Interviewer: What sort of surface does this binder cover, and what are the starting sequences?

Target, homogentisate 1,2-dioxygenase from Acetobacteraceae (possibly one domain of it): MARVKQFLRLTALFACAGFYPVGTGWAAEHTAQCTQHPAPALPPALAPWTSPTPVSAATQPDGLNVALLTVGKAAQVTLHPTTDIQYSVRPEAPGGKVSSGGLLAFDTPDAGTYRVMLSGRAWLDVIAQGKVTDSTHHQHGPACSGIGKMVDFTLPAGRQTIQISGSGTPTLEVMVIKVQ

Starting binder, a nanobody: QVQLQESGGGLVQAGGSLRLSCAASERLFIGSSMGWFRQGPGKEREFAAAIDFLFNQTYYADSVKGRFTISRDNDKNTVYLQMNSLKPDDTAVYYCAADLLMDMDTIRERDKYDYWGQGTQVTVSS

Predicted complex (target, then binder):
């Protein structure tokens, strides 16, 4: 009776005490890990990642002319509630009511492989020449780089549309680079 | 077509150092990687080191980590392998390799690399 309450309290205290300092130390250890073992310095081609400029994503295709990314430059993209978005093609992973998304455009001067880098998690659909383009690769960004996800697309020259869906955050940093 | 040319191999005593160079015949895209593989007597070609061009991250086999350093001269299309504290077990033909679309998960995999040099011999004497 008192022993069961004391066991539960002792087990919770020592496990929670281990978790308390470890949990708090875990968050501090993560910060110290990136402080003590930072990602390598970014090369000149990626220097813009650390100085993004604001872009508001469009909520419908009509808004794409003012929702532009520039290849080689980073954007801090303001997203919109999923329920407010009229996508041009229904996203494969549309997200729930509490998610965010939007539409953006960018121009590819040459055909090639382009890498879309995101600070966080979201689904990407790229539309080229009116058709959804399948991604060719995806991978995480380097630890402590601030890049959470990278997705590759083989694209023709021209204006491309990015549809972002299912974001858990109202903003994302986004950068497109030509990698091939 | 990309051609790779290794140089800098030779004979060295255990504990010594060598620096290998690999020149690419043309500038590779920033999405590329280059690496070094080695083939010892009676062994298969195995991964030694690689560098990706986008993030300049370096990758090492456990057997060489802390002794070998890979680096890159972007202006000269050249990758270097600085080999310190050499051991007789490091005796091998060292091959330069290039992959034109790097993936961090596969950068150590021999079969991912499509372009290879002819190799340079490194011999470490006791």
């Amino acid at each position: 009776m008192a022993r069961v309450k004391q066991f539960l309290r002792l087990t919770a205290l020592f496990a929670c005490a281990g978790f308390y300092p470890v949990g708090t130390g875990w968050a501090a250890e993560h910060t110290a890990q990136c402080t003590q073992h930072p990602a390598p310095a970014l090369p000149p081609a990626l220097a813009p990642w650390t100085s993004p400029t604001p872009v508001s994503a469009a909520t419908q295709p009509d808004g794409l002319n003012v929702a532009l990314l520039t290849v080689g430059k980073a954007a801090q993209v303001t997203l919109h509630p999923t329920t407010d978005i009229q996508y041009s093609v229904r996203p494969e992973a549309p997200g729930g009511k509490v998610s965010s998304g939007g539409l953006l455009a960018f121009d590819t001067p040459d055909a090639g492989t382009y890498r879309v880098m995101l600070s966080g998690r979201a689904w990407l659909d790229v539309i080229a020449q009116g058709k959804v383009t399948d991604s060719t690769h995806h991978q995480h960004g380097p630890a402590c780089s601030g890049i959470g996800k990278m997705v590759d697309f083989t694209l023709p020259a021209g204006r491309q549309t990015i549809q972002i869906s299912g974001s858990g955050t109202p903003t994302l940093e986004v950068m497109v680079i030509k990698v091939q | 077509q990309v051609q790779l040319q290794e140089s800098g191999g030779g004979l060295v005593q255990a504990g010594g150092s060598l620096r290998l160079s690999c020149a690419a015949s043309e500038r590779l895209f920033i999405g590329s990687s280059m690496g070094w593989f080695r083939q010892g007597p009676g062994k298969e070609r195995e991964f030694a080191a690689a560098i990706d061009f986008l993030f300049n991250q370096t990758y090492y086999a456990d057997s060489v980590k802390g002794r070998f350093t890979i680096s890159r001269d972007n202006d000269k299309n050249t990758v270097y392998l600085q080999m310190n504290s050499l051991k007789p077990d490091d005796t091998a033909v060292y091959y330069c390799a290039a992959d034109l679309l790097m993936d961090m998960d596969t950068i150590r995999e021999r079969d991912k690399y499509d372009y290879w040099g002819q190799g340079t011999q490194v011999t470490v004497s006791s």

Designer: It covers a mostly greasy face of the target with a polar rim. L46, P142, I147, M150, I177 and V179 supply the oily part; R115, H137, Q139 and Q180 supply polar groups and exposed strand backbone. The binder lays three loops on it. In CDR1, F29 packs on Q180, I30 packs on V179, and G31 pairs backbone to backbone with V179. In CDR2, L54 and F55 cover the oily patch, while Q57 rests on P142. In CDR3, L101 and M104 make the main side-chain contacts. Numbers simply count along each chain. Everything here, structures and binding outcomes alike, is computed, not measured.

Interviewer: Start with CDR3. The first design is L101W. What does the leucine do?

Designer: L101 packs against the target's T113, V179 and Q180. With tryptophan there, predicted affinity falls sharply, so the starting design stays the best so far. The model no longer settles on a reliable placement, so there are no new contacts to read. Tryptophan is much larger than leucine, and the likely problem is lack of room.

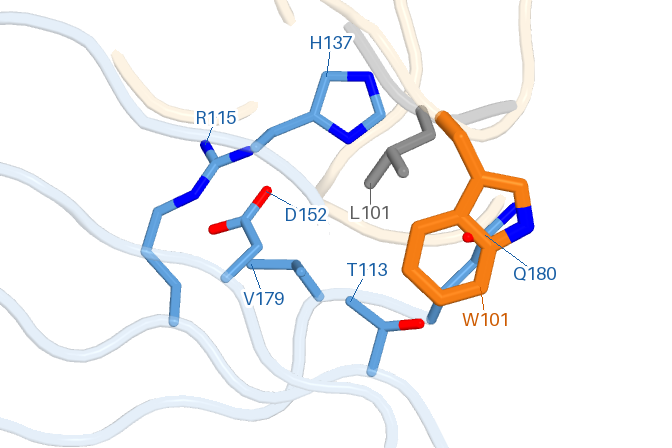
L101W laid onto the earlier design's pose, with the old side chain gray, the new one orange and the target's residues, including T113, V179 and Q180, blue. Each close-up shows one of several predicted models, with close polar atoms joined by dashes; the text counts only contacts that most of the models share.

Interviewer: Next is L54D, in CDR2. What is lost if the leucine goes?

Designer: L54 sits on two oily target residues, L46 and I177. The aspartate is predicted to weaken binding badly, and the best design so far is still the starting one. Again the model finds no dependable pose. A negative charge facing greasy side chains, with nothing recorded to balance it, probably explains the loss.

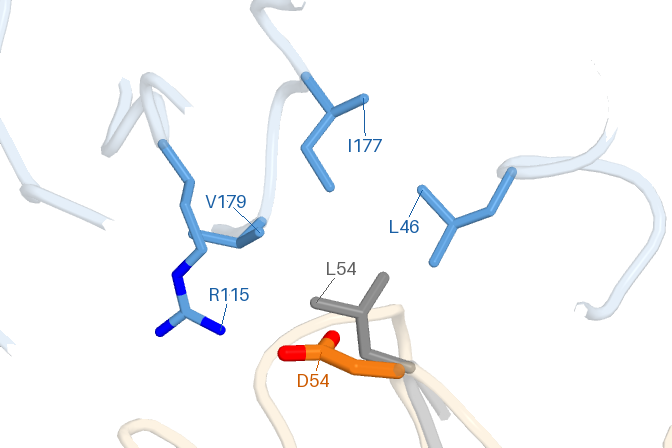
L54D laid onto the earlier design's pose, beside the target's L46, R115, I177 and V179.

Interviewer: The next design makes two changes in CDR3, L100W/D103W. What do the old residues touch?

Designer: L100 uses its backbone to hydrogen-bond with the target's Q180. D103 only brushes H137 and Q139. Predicted affinity falls, and the pair is not kept.

W103 does find partners: it packs on H137 and Q139 and hydrogen-bonds with D152, while the binder's D105 gains a hydrogen bond with H137. W100, however, now hardly meets Q180, and its backbone bond is gone. That loss may outweigh the gains, but the changes came together, so neither can be blamed alone.

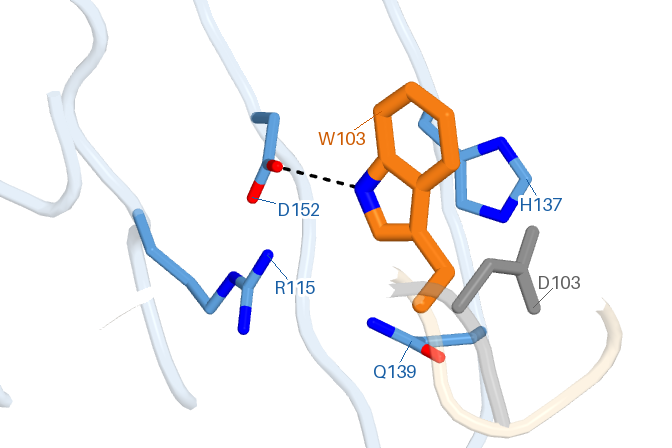
The D103W change, with the target's R115, H137, Q139 and D152.

Interviewer: K112L is also in CDR3. Does that lysine reach the target?

Designer: Not in any lasting way, and neither does the leucine that replaces it. Even so, the change is predicted to weaken binding, and the starting design remains the one to build on. The contacts don't explain this result.

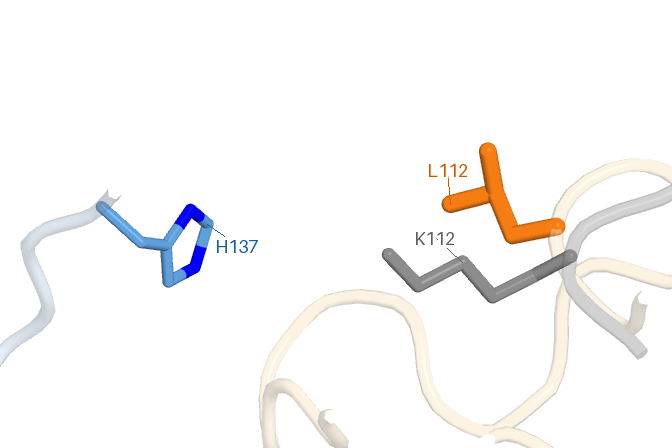
The K112L change, with the target's H137 nearby.

Interviewer: Now a pair across two loops, F29Q/Q57L. One position swaps oily for polar, the other polar for oily. What are they touching?

Designer: F29, in CDR1, packs on the target's Q180; Q57, in CDR2, packs on P142. With both changes, predicted affinity rises, and this becomes the best design so far.

The partners stay the same: Q29 still lies on Q180, and L57 still lies on P142. A plausible reading is better matching, polar beside polar and greasy beside greasy. The two were never separated, so the credit is shared.

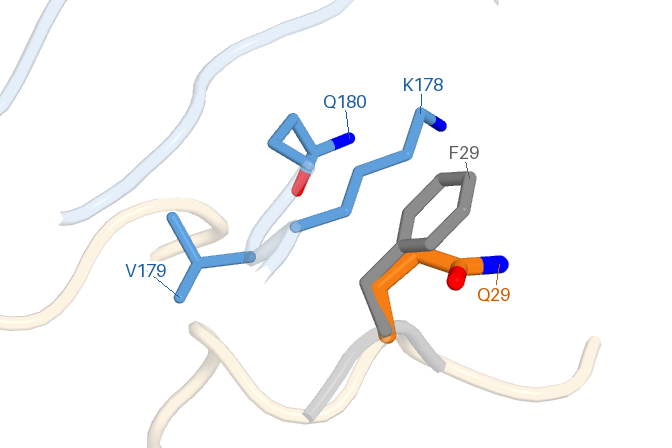
The F29Q change, beside the target's K178, V179 and Q180.

Interviewer: Building on that pair, F55V trims a large aromatic in CDR2. What does the phenylalanine cover?

Designer: A good deal of the oily patch: F55 packs on the target's L46, P142, I147 and M150. With valine, predicted affinity drops steeply, so the F29Q/Q57L design carries on.

The whole pose shifts. V55 touches L42 and P142 instead, and contacts elsewhere go too: Q29 with Q180, G31 with V179, and L54 with I177. Valine is probably too small to fill the space the ring occupied.

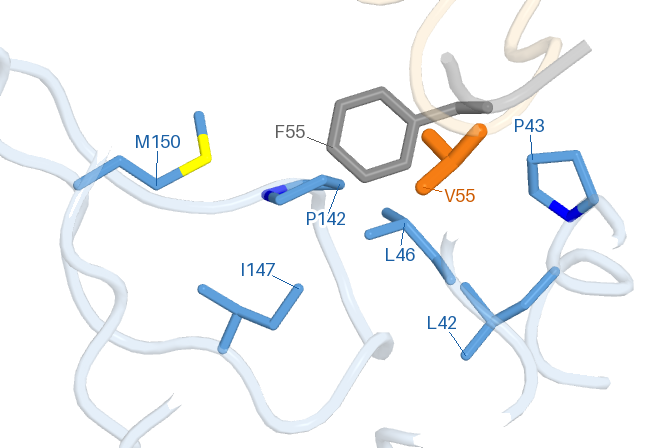
The F55V change, with the target's L42, P43, L46, P142, I147 and M150.

Interviewer: M104F goes the other way, adding a ring in CDR3. What is the methionine's job?

Designer: M104 does two things. Its backbone hydrogen-bonds with the target's Q139, and its side chain packs on G141 and P142. Phenylalanine is predicted to weaken binding, and the change is dropped.

F104 keeps the backbone bond and packs on P142 and M150, but no longer on G141. Two backbone bonds made by other binder residues disappear: G31 with V179, and M102 with R115. The stiff, bulky ring may fit only by disturbing its neighbours.

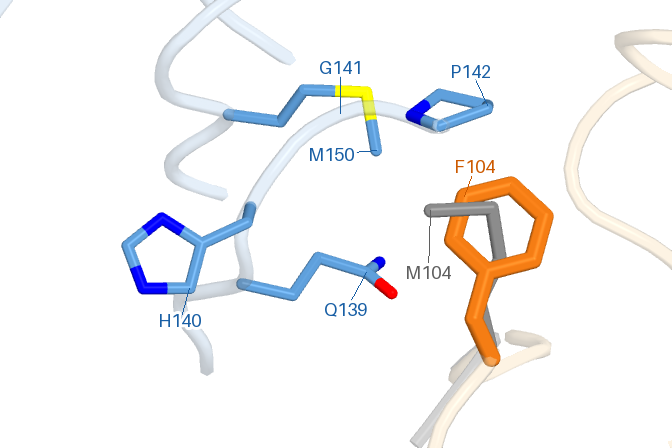
The M104F change, with the target's Q139, H140, G141, P142 and M150.

Interviewer: Position 55 again: F55A, cutting the side chain back further. Same starting contacts?

Designer: Yes, F55 still packs on L46, P142, I147 and M150. Alanine brings a severe drop in predicted affinity, and the best design so far is unchanged. No trustworthy pose emerges. Alanine has very little side chain, so the likely cause is the same as for valine: too little bulk to cover the oily patch.

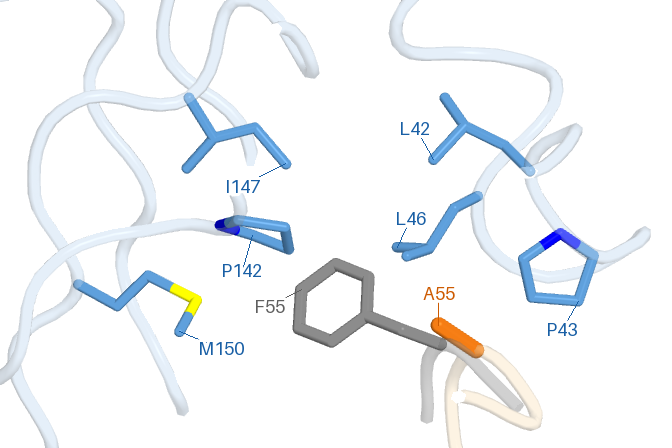
F55A laid onto the earlier design's pose, with the target's L42, P43, L46, P142, I147 and M150.

Interviewer: And L101Y? Tyrosine is an aromatic smaller than tryptophan, with a polar tip.

Designer: In the current best, L101 packs on the target's T113 and V179. Tyrosine is predicted to weaken binding greatly, so leucine stays. This time there is a pose to inspect: Y101 packs on T113 and Q180 but loses V179. As with tryptophan, the larger ring seems a poor fit where a compact greasy side chain sits against V179.

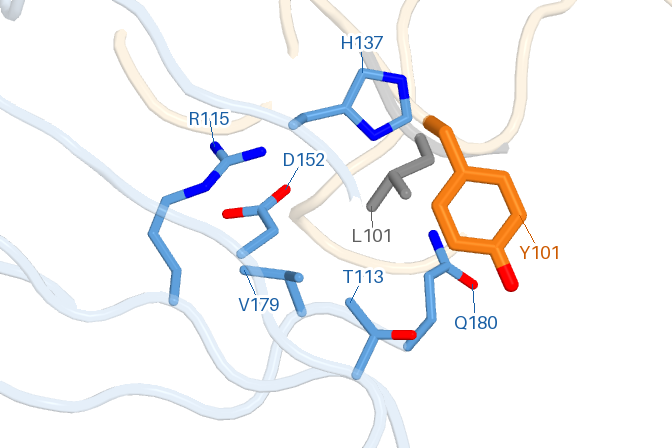
The L101Y change, with the target's T113, R115, H137, D152, V179 and Q180.

Interviewer: G31N gives a side chain to a residue that has none. What is the glycine doing in CDR1?

Designer: Its backbone pairs with the backbone of the target's V179. With asparagine, predicted affinity collapses, and glycine is retained. The model can't place the binder reliably. The added side chain may crowd a spot where the two backbones need to come close.

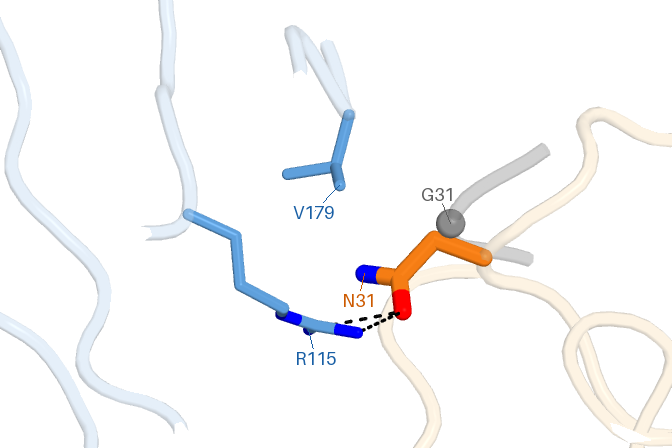
The G31N change, with the target's R115 and V179.

Interviewer: M102F is another aromatic in CDR3. Does the methionine's side chain matter?

Designer: The contact recorded for M102 comes from its backbone, a hydrogen bond with the target's R115. The phenylalanine is predicted to strengthen binding, so M102F joins F29Q/Q57L in the best design so far.

The backbone bond now goes to Q139 rather than R115, and L54 loses its packing on I177. That is a trade, not an obvious gain, so the contacts leave the improvement largely unexplained.

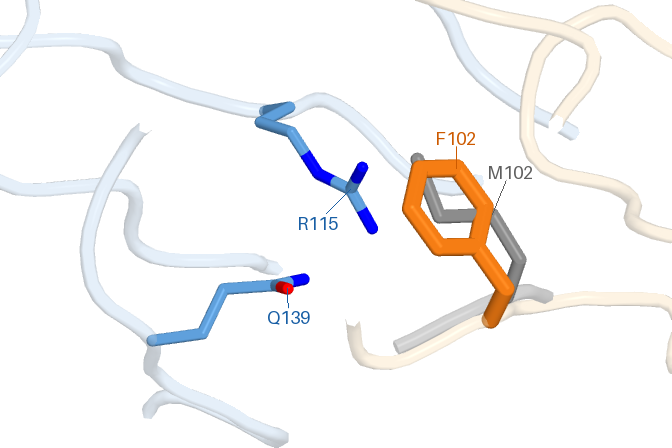
The M102F change, with the target's R115 and Q139.

Interviewer: Next, L54V/L100P, one change in CDR2 and one in CDR3. Where do those leucines stand now?

Designer: L54 packs on the target's L46, and L100 only grazes Q180. Together the changes are predicted to weaken binding severely, and neither is kept. No pose holds up. Valine is smaller than leucine, and proline stiffens a backbone, so either could do harm. This design can't say which does.

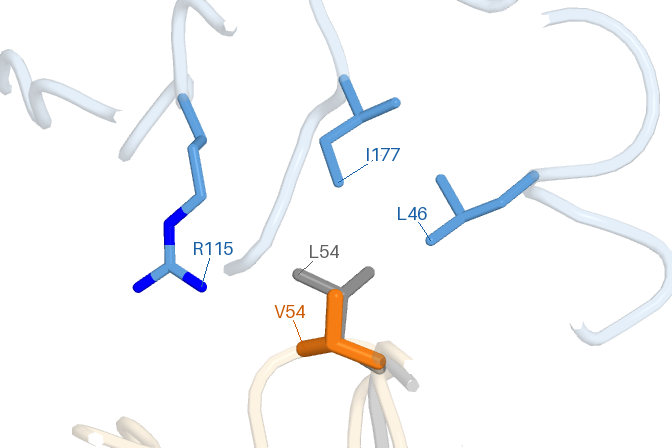
The L54V change, with the target's L46, R115 and I177.

Interviewer: L100R tests position 100 alone, putting a long, charged side chain where the leucine grazes Q180. What happens?

Designer: Predicted affinity stays about the same, so the best design so far keeps its leucine. R100 does form a backbone hydrogen bond with Q180, but that brings no clear predicted benefit. The position seems to tolerate a charged side chain, perhaps because the side chain itself has little to do there.

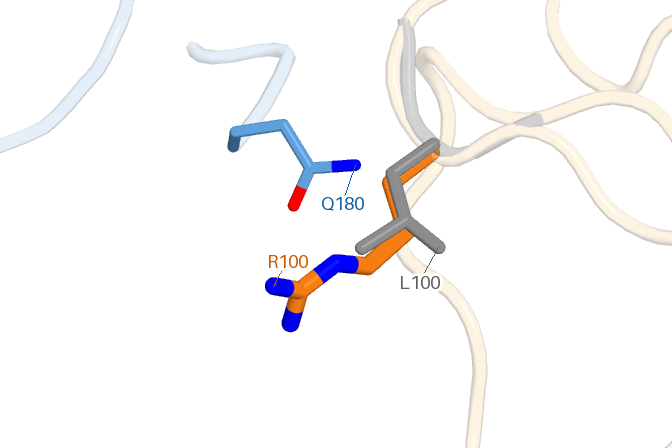
The L100R change, with the target's Q180.

Interviewer: M104I replaces a flexible greasy side chain with a branched one. What is there to preserve?

Designer: M104's backbone bond with the target's Q139, and its packing on G141 and P142. Predicted affinity rises, and M104I is added to the best design so far.

I104 keeps all of those contacts and also packs on H140. Nearby, the binder's D105 now packs on H140 and hydrogen-bonds with it. A compact, greasy side chain appears to suit this spot, and the new polar contact beside it may help as well.

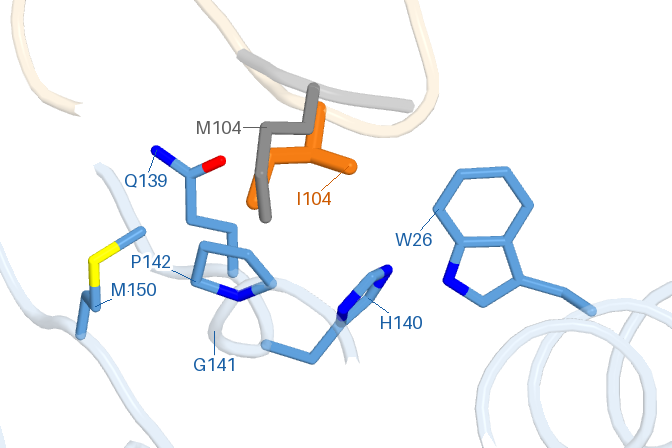
The M104I change, with the target's W26, Q139, H140, G141, P142 and M150.

Interviewer: F55T returns to the CDR2 aromatic, which still covers L46, P142, I147 and M150. Can threonine stand in?

Designer: Not according to the predictions: affinity falls heavily, and F55 stays. The model gives no reliable pose. Threonine is small, like valine and alanine, and also partly polar, so it probably leaves the oily patch poorly covered.

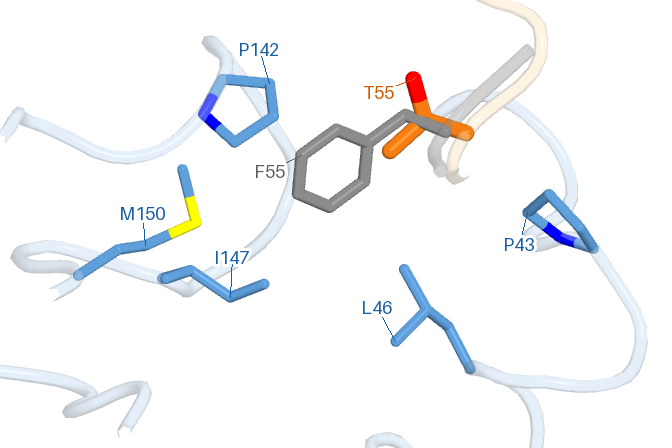
F55T laid onto the earlier design's pose, with the target's P43, L46, P142, I147 and M150.

Interviewer: So which design finishes best overall?

Designer: The one carrying F29Q/Q57L/M102F/M104I. Its predicted affinity is far higher than the starting design's, and its modelled interface is well defined. Whether it really binds is unknown.

Final binder: QVQLQESGGGLVQAGGSLRLSCAASERLQIGSSMGWFRQGPGKEREFAAAIDFLFNLTYYADSVKGRFTISRDNDKNTVYLQMNSLKPDDTAVYYCAADLLFDIDTIRERDKYDYWGQGTQVTVSS

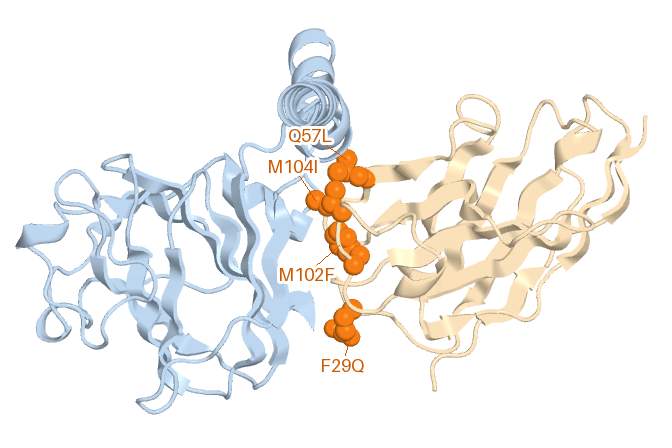
The whole final complex, with the target pale blue, the binder pale orange, and the side chains that differ from the start shown as orange spheres.

Interviewer: What does this target want from a binder?

Designer: The predictions favor a large aromatic at 55, over the target's L46, P142, I147 and M150. Valine, alanine and threonine all fare far worse there. At 54, keep a greasy leucine against L46 and avoid negative charge; valine is doubtful, since it was tried only alongside L100P.

At 101, leucine suits the spot by T113, V179 and Q180, and the bulky aromatics tried there do not. At 31, keep glycine, so its backbone can pair with V179. At 104, isoleucine is favored over methionine, and methionine over phenylalanine, beside H140, G141 and P142.

Phenylalanine at 102 is favored too, though the reason is unclear. Glutamine at 29, on Q180, and leucine at 57, on P40 and P142, are favored as a pair. In the final model, D103 and D105 hydrogen-bond with H137 and H140, which argues for keeping those acids, although neither was tested alone. Position 100 accepts arginine without clear gain. And leave K112 in place: leucine there is predicted to weaken binding, even though the lysine has no steady contact with the target.